Redesigning a helical minibinder for S-adenosylmethionine decarboxylase proenzyme

Two arginines sit side by side in a loop at the edge of this site, and they set much of its character: positive, long-armed and able to pair with acids. Beside them, strands offer a greasy patch of isoleucine, alanine, valine and phenylalanine, with glutamates and another arginine around it. The target is S-adenosylmethionine decarboxylase proenzyme from Chrysiogenaceae.

Target sequence: MVHALAKHIIVEFYNCNPQIIGDVVLIQQHVEGAITFSTSSIEESFFQPTPENGANGTVITADIRVSIHTWPSHSYAAVDIFTPSNTIDPWLAYDYLKERLEAQYDSATELRRGQIKVGQGSPFQRSFL

The binder is a 63-residue minibinder whose two helices both face the target.

Starting binder sequence: MSREEILREIGELDRRAFALAMEYAAIVREAGELSEEDEERLDRIESRIAEIDKEIYRLLGEL

The predicted pose of the binder on its target:
Amino acid sequence: MVHALAKHIIVEFYNCNPQIIGDVVLIQQHVEGAITFSTSSIEESFFQPTPENGANGTVITADIRVSIHTWPSHSYAAVDIFTPSNTIDPWLAYDYLKERLEAQYDSATELRRGQIKVGQGSPFQRSFL
Amino acid sequence: MSREEILREIGELDRRAFALAMEYAAIVREAGELSEEDEERLDRIESRIAEIDKEIYRLLGEL
């Protein structure tokens, strides 16, 4: 089993509710809600509408970063969830957003980040900070 | 840099990392089984994202 120090997933949500994913204020509320399980305070939260009547935005805490981009005309949203902590479960944010965006199905991919191999003896280097 | 400039730069870096993560997902989804060439591409993407993450958190510390 590979032990990763950071966890990173990218999710494509399909057949979302266009009224929800086209509402920048609601999207900000949902993304901020998606990370409340982590207990860290929000350091930055910035969201803006897009020319396609969707939303782009990011919420950053010490423990988790969630970014979203939406295309209401295609009922589609893409979400990037990154945590530098091995104690945070990014799939909790995924579960929350799947429900709140009313996605009918999705494709999720976990990226390899910060993997440690047992018995190698080399110092493990993290790319952040 | 002003606070506004820092936030703008973080946003640009985030968009770049996001695009790279989407490329990662496309490679994994299309490959079925990862070739050595696919593994090398994924490694390069991971390295690029790691560099971007480092800069995002550095800039965040300047706020």

The arginine pair is Arg112 and Arg113 of the target. At the start, the binder's Glu39, Asp43 and Glu46 paired with Arg112, while its Asp53 reached Arg113 and Arg65. Phe18 of the binder filled the greasy patch. Structures and binding changes alike came from a computational model judging predicted interfaces, not from measurements, so whether any of these designs really binds is unknown. Each variant below was built on the reference, meaning the best design so far.

1. The first swap was I56V, on helix 2. Ile56 made only light contact with the target's Arg65, and valine is the same kind of side chain, one carbon shorter. Here I56V was predicted to lower binding by a large margin, so the reference stayed as it was. The model did not settle on a reliable placement for this variant, which leaves no new contacts to read. The old contacts don't explain so large a drop from so small a change.

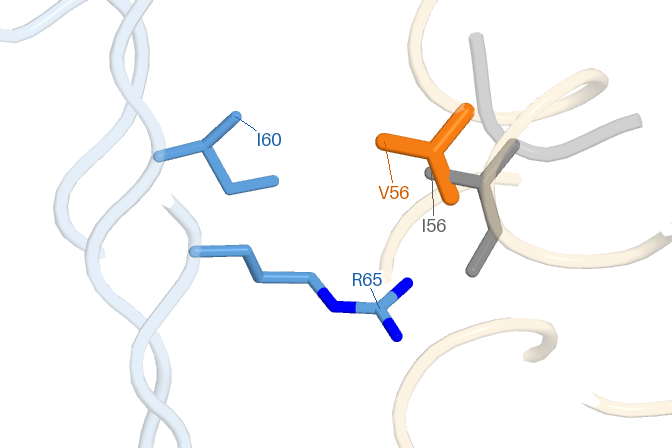
I56V on helix 2, with the old side chain in gray, the new one in orange and the target's Ile60 and Arg65 in blue. In every panel, a dashed line is a polar contact in that particular model; the text counts only contacts that most of the models share.

2. Next came R15W, on helix 1. Arg15 had no steady contact with the target, so this swap put a large aromatic ring where a charged chain had been idle. Carrying R15W, the complex with the target was predicted to be more stable than the reference, a plain gain, and the swap was carried forward. Trp15 lay against the target's His69. Elsewhere, the binder's Glu46 moved its salt bridge from Arg112 to Arg113. The broad ring probably gained by covering surface that arginine had left bare, though the shift at Glu46 may have contributed.

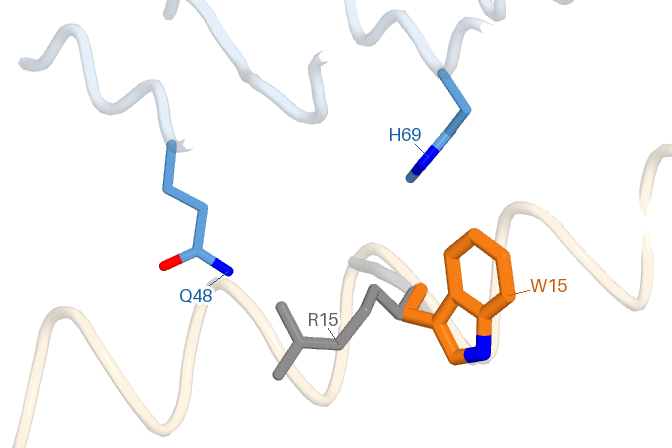
R15W on helix 1, shown with Gln48 and His69 of the target.

3. F18R changed the middle of helix 1. Phe18 was packed among the target's Ile10, His69, Ala78 and Asp80. Arginine is long enough to reach the same area and could pair with Asp80. Our model suggested that F18R strongly hinders recognition of the target, and the reference was kept. Arg18 did form a salt bridge with Asp80 and hydrogen bonds to the backbone of Val11 and Val79, but the binder sat in a different pose. A likely reason is that a charged group is costly to bury in a greasy patch, even with a partner nearby.

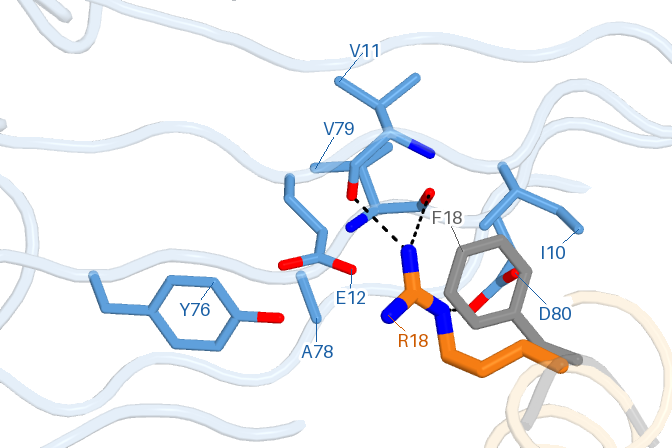
F18R, with the old binder laid onto the new pose, beside Ile10, Val11, Glu12, Tyr76, Ala78, Val79 and Asp80 of the target.

4. Y24F removed a single hydroxyl from helix 1. Tyr24 lay against the target's Leu111, and its side chain hydrogen-bonded to the backbone of Arg112. Here Y24F was predicted to lower binding by a large margin, and the reference stood. Phe24 kept Leu111 and added Thr109, but the hydrogen bond was gone, as was the pairing of the binder's Glu46 with Arg113. Phenylalanine has no polar group to replace that bond, which probably accounts for part of the loss.

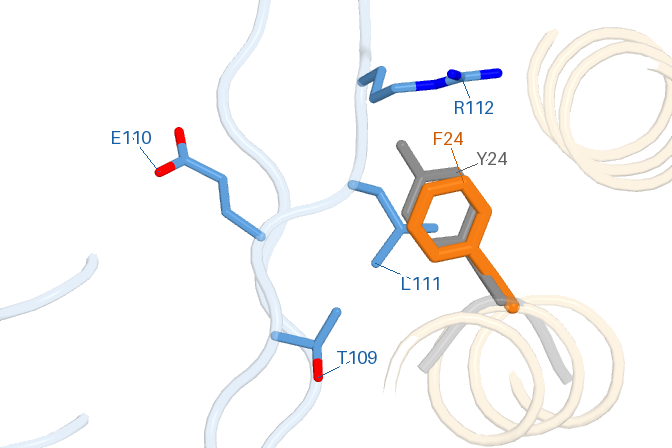
Y24F, shown with Thr109, Glu110, Leu111 and Arg112 of the target.

5. W15T returned to position 15, trading the tryptophan on His69 for a small, partly polar side chain. Carrying W15T, the complex was predicted to be less stable than the reference, a plain loss, so Trp15 stayed. Thr15 had no steady contact with the target, and the salt bridge from the binder's Glu46 to Arg113 disappeared too. Threonine is probably too small to cover the surface that the ring had reached.

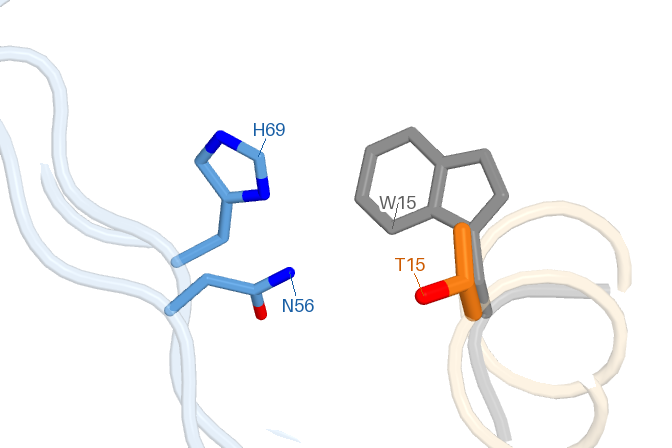
W15T, shown with Asn56 and His69 of the target.

6. G11F was made one turn earlier on helix 1. Gly11 has no side chain and had no steady contact with the target; phenylalanine brought a full aromatic ring. Our model suggested that G11F enhances recognition of the target, a plain gain, and the swap was carried forward. Phe11 packed against the target's Phe46, and the binder's Phe18 picked up contacts with Ser67 and Ile68. The new greasy surface against another aromatic ring is the likely source of the gain. Glycine also loosens helices, so a steadier helix may have helped.

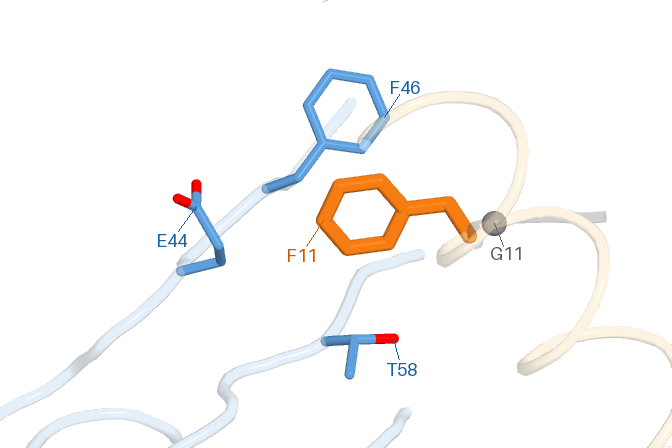
G11F, shown with Glu44, Phe46 and Thr58 of the target.

7. D14S, also on helix 1, put a well-connected residue at stake. Asp14 formed a salt bridge with the target's Arg65 and hydrogen bonds with Thr58 and Ser67. Serine is smaller and uncharged. Here D14S was predicted to raise binding, again plainly, and it was carried forward. Ser14 only grazed those three residues, but its neighbors gained: the binder's Ile10 reached the target's Ile60, and Phe11 spread onto Glu44 and Ser45. Perhaps the charge had cost more to bury than its pairing returned.

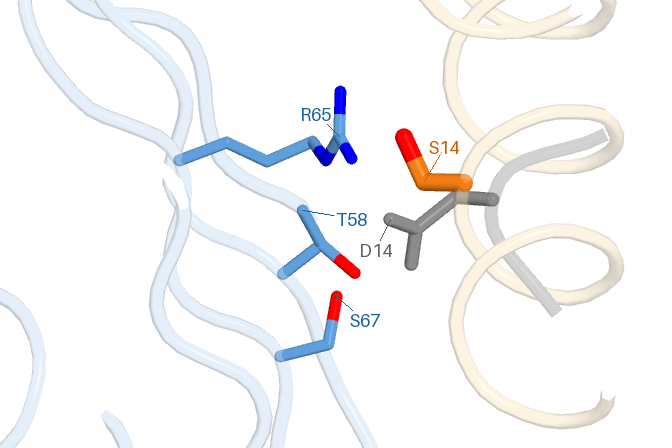
D14S, shown with Thr58, Arg65 and Ser67 of the target.

8. W15F tried a smaller aromatic ring at position 15. By now Trp15 touched the target's Asn56 and His69 only lightly. Carrying W15F, the complex was predicted to be about as stable as the reference, which was therefore kept. Phe15 turned to a different set of neighbors: Phe46, Asn56, Gly57 and Thr58. Either ring seems able to cover this area, which may be why the exchange made little difference.

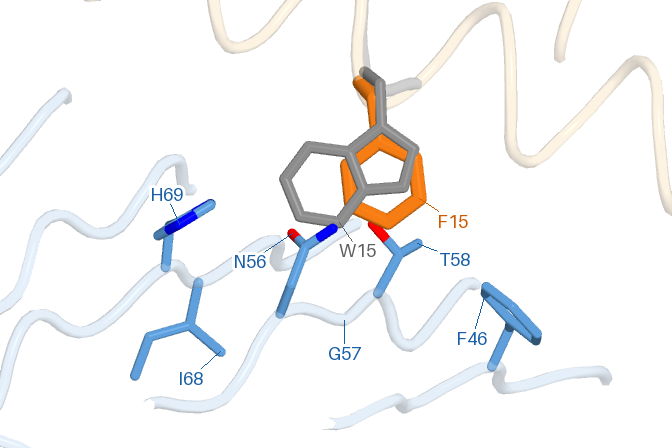
W15F, shown with Phe46, Asn56, Gly57, Thr58, Ile68 and His69 of the target.

9. A21L enlarged a small residue on the inward face of helix 1. Ala21 lay against the target's Leu111, with more greasy surface close by. Our model suggested that A21L strongly hinders recognition of the target, and alanine stayed. Leu21 did touch more of the target, adding His8, Ile10 and Asp80. Yet the binder's Ile10 lost the target's Ile60, and Phe11 lost Glu44 and Ser45. The larger side chain probably didn't fit without disturbing its neighbors.

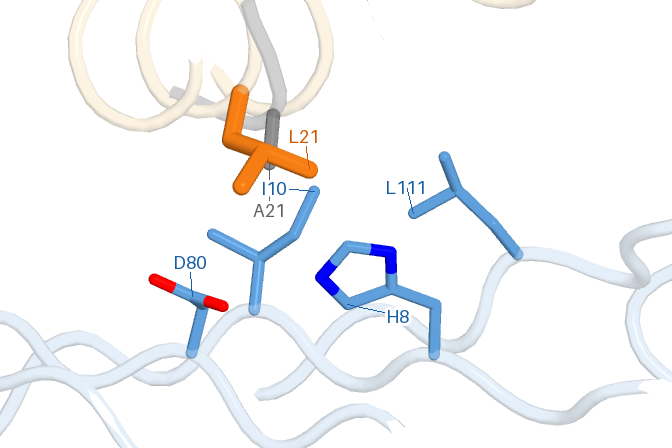
A21L, shown with His8, Ile10, Asp80 and Leu111 of the target.

10. M22I exchanged a long, flexible side chain for a shorter, branched one. Met22, on helix 1, spanned the target's Ile10, Glu12 and Ala78. Here M22I was predicted to lower binding by a large margin, so methionine was kept. Ile22 held on to Ile10 alone, and the contacts of Phe11 and Leu63 with Glu44 were lost as well. Isoleucine was probably too short to reach everything methionine had.

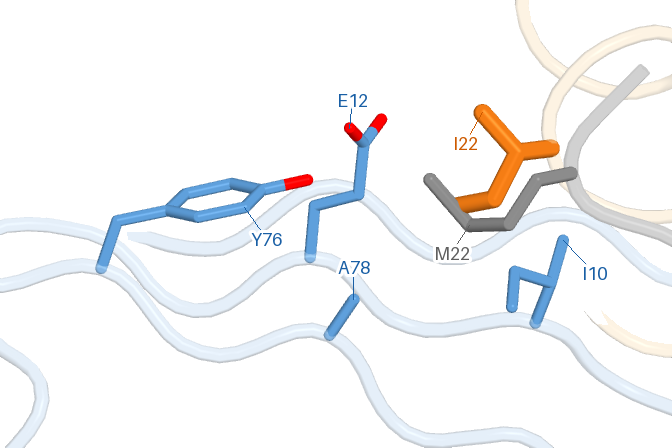
M22I, shown with Ile10, Glu12, Tyr76 and Ala78 of the target.

11. L42W placed a bulky ring near the start of helix 2, where Leu42 lightly brushed the target's Arg112. Carrying L42W, the complex was predicted to be far less stable than the reference, which did not change. With no dependable placement from the model, there were no new contacts to compare. Tryptophan's size may have been a problem, but the contacts can't confirm it.

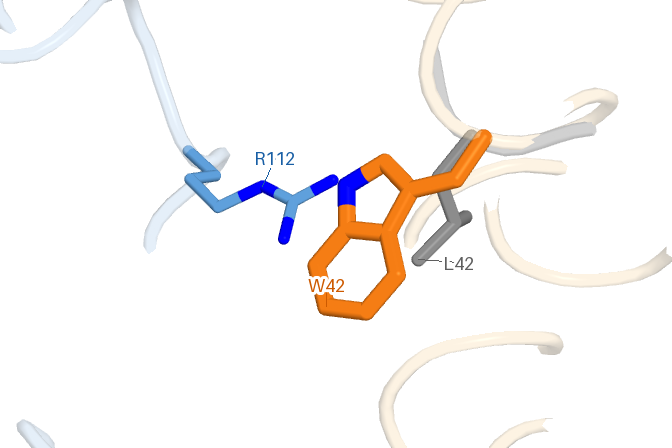
L42W on helix 2, shown with Arg112 of the target.

12. D53M replaced an acid on helix 2 with a greasy side chain of greater length. Asp53 formed salt bridges with the target's Arg65 and Arg113 and lay against Phe82. Our model suggested that D53M strongly hinders recognition of the target, and aspartate remained. Met53 still touched Arg65 and Phe82, but it had no charge to offer either arginine. The lost pairing is the likeliest reason.

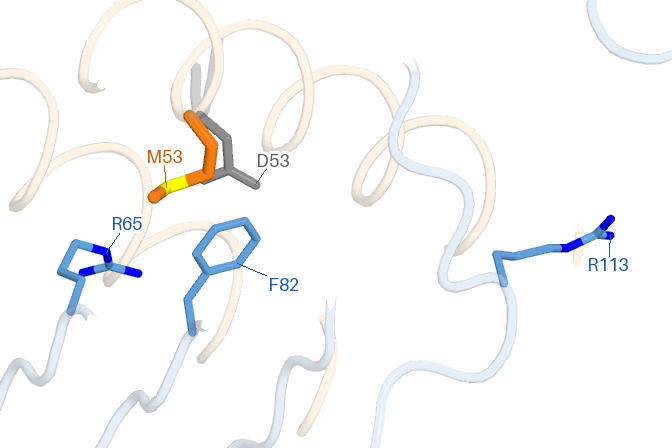
D53M, shown with Arg65, Phe82 and Arg113 of the target.

13. L63E changed the binder's last residue, in the loop after helix 2. Leu63 rested against the target's Glu44. Here L63E was predicted to lower binding, a plain loss, and leucine was retained. Glu63 sat close to both Glu43 and Glu44, and the binder's Arg3 lost its salt bridge with Glu44. Repulsion between like charges fits this result.

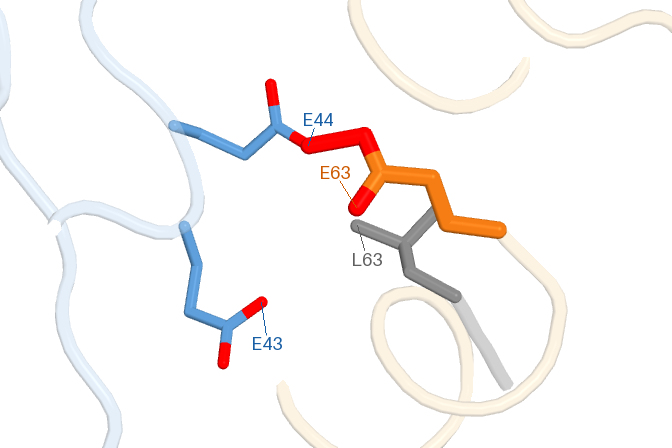
L63E, shown with Glu43 and Glu44 of the target.

14. F18L went back to position 18, this time keeping it greasy but giving up the ring. Phe18 now touched the target's Ile10, Ser67, Ile68, His69, Ala78, Val79 and Asp80. Carrying F18L, the complex was predicted to be far less stable than the reference, so phenylalanine stayed. Leu18 kept most of those neighbors but lost Ile10, and the binder's Phe11 shifted off Glu44 and Ser45. Leucine probably fills the patch less completely than an aromatic ring.

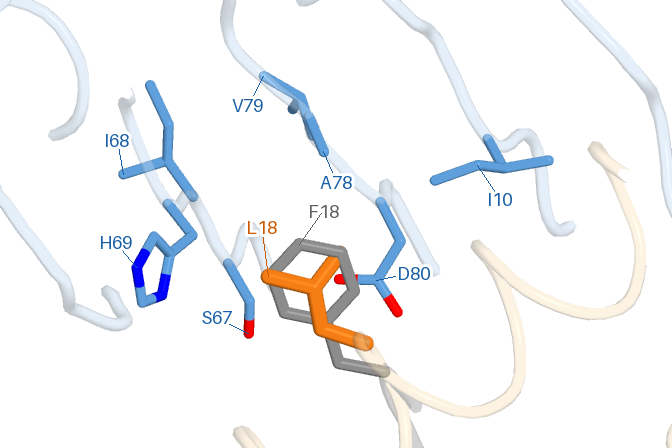
F18L, shown with Ile10, Ser67, Ile68, His69, Ala78, Val79 and Asp80 of the target.

15. I49K put a positive charge in the middle of helix 2. Ile49 lay against the target's His8 and Arg113. Our model suggested that I49K strongly hinders recognition of the target, and the reference held. No trustworthy placement emerged, so any reason is tentative, but a lysine facing Arg113 would be expected to meet repulsion.

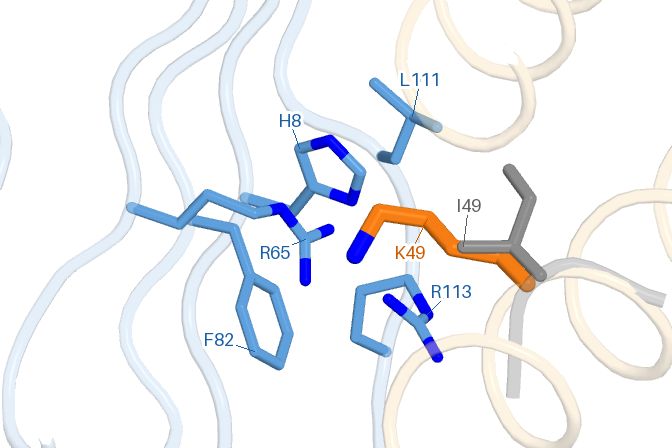
I49K, with the variant laid onto the earlier design's pose, beside His8, Arg65, Phe82, Leu111 and Arg113 of the target.

16. A21M tested position 21 again, with a side chain slimmer and more flexible than leucine. Ala21 still lay against the target's Leu111. Here A21M was predicted to lower binding by a large margin, and alanine was kept. Met21 added His8 and Ile10, while the binder's Phe11 lost Glu44 and Ser45 and Met22 lost Glu12. As with leucine, the extra bulk probably cost more than its contacts returned.

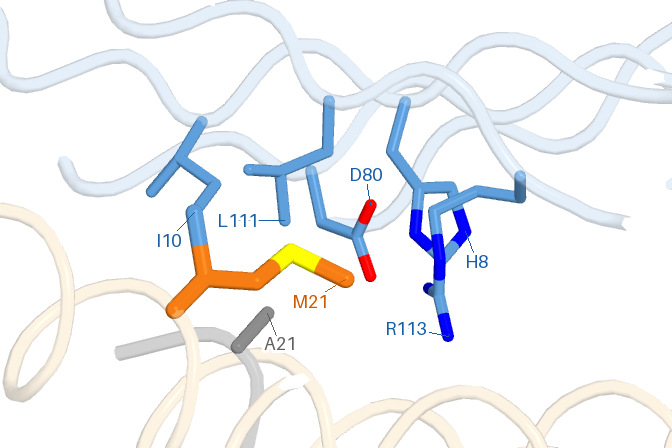
A21M, shown with His8, Ile10, Asp80, Leu111 and Arg113 of the target.

The best design was therefore the one carrying R15W, G11F and D14S, predicted to bind far better than the start.

Final binder sequence: MSREEILREIFELSWRAFALAMEYAAIVREAGELSEEDEERLDRIESRIAEIDKEIYRLLGEL

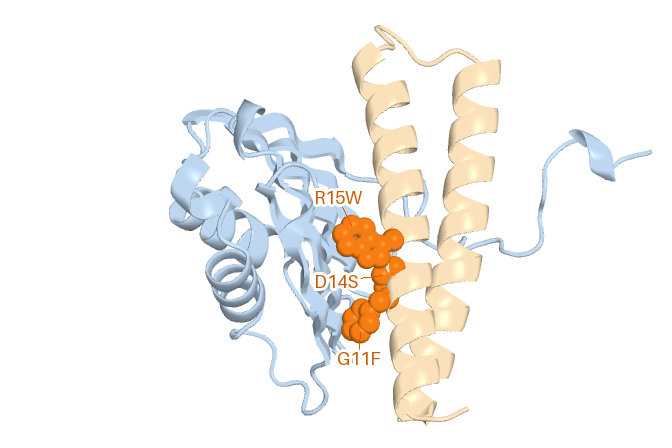
The whole final complex, with the target in pale blue, the binder in pale orange and the side chains that differ from the start as orange spheres.

What does this target want from a binder? The predictions favor a greasy core on helix 1, with close attention to size. Position 18 needs phenylalanine for the patch around the target's Ile10 and Ala78; both leucine and arginine fell well short. Position 22 favors methionine's reach over isoleucine, and position 21 should stay as small as alanine. At position 15 an aromatic ring is favored, with tryptophan and phenylalanine about equal. Phenylalanine at 11 and serine at 14 also look favorable, though each rests on a single comparison.

Around that core, polar groups need matching partners. Tyrosine at 24 should keep its hydroxyl for Arg112, and aspartate at 53 its charge for Arg65 and Arg113. Glu46 also pairs with Arg113 in the final design, but no swap tested it directly. Avoid adding an acid beside Glu43 and Glu44, or a positive charge near Arg113. Leave Leu42 and Ile56 alone too: the swaps tried there were predicted to be costly, for reasons the contacts don't show. Above all, a new contact is worth little if it pushes good neighbors out of place.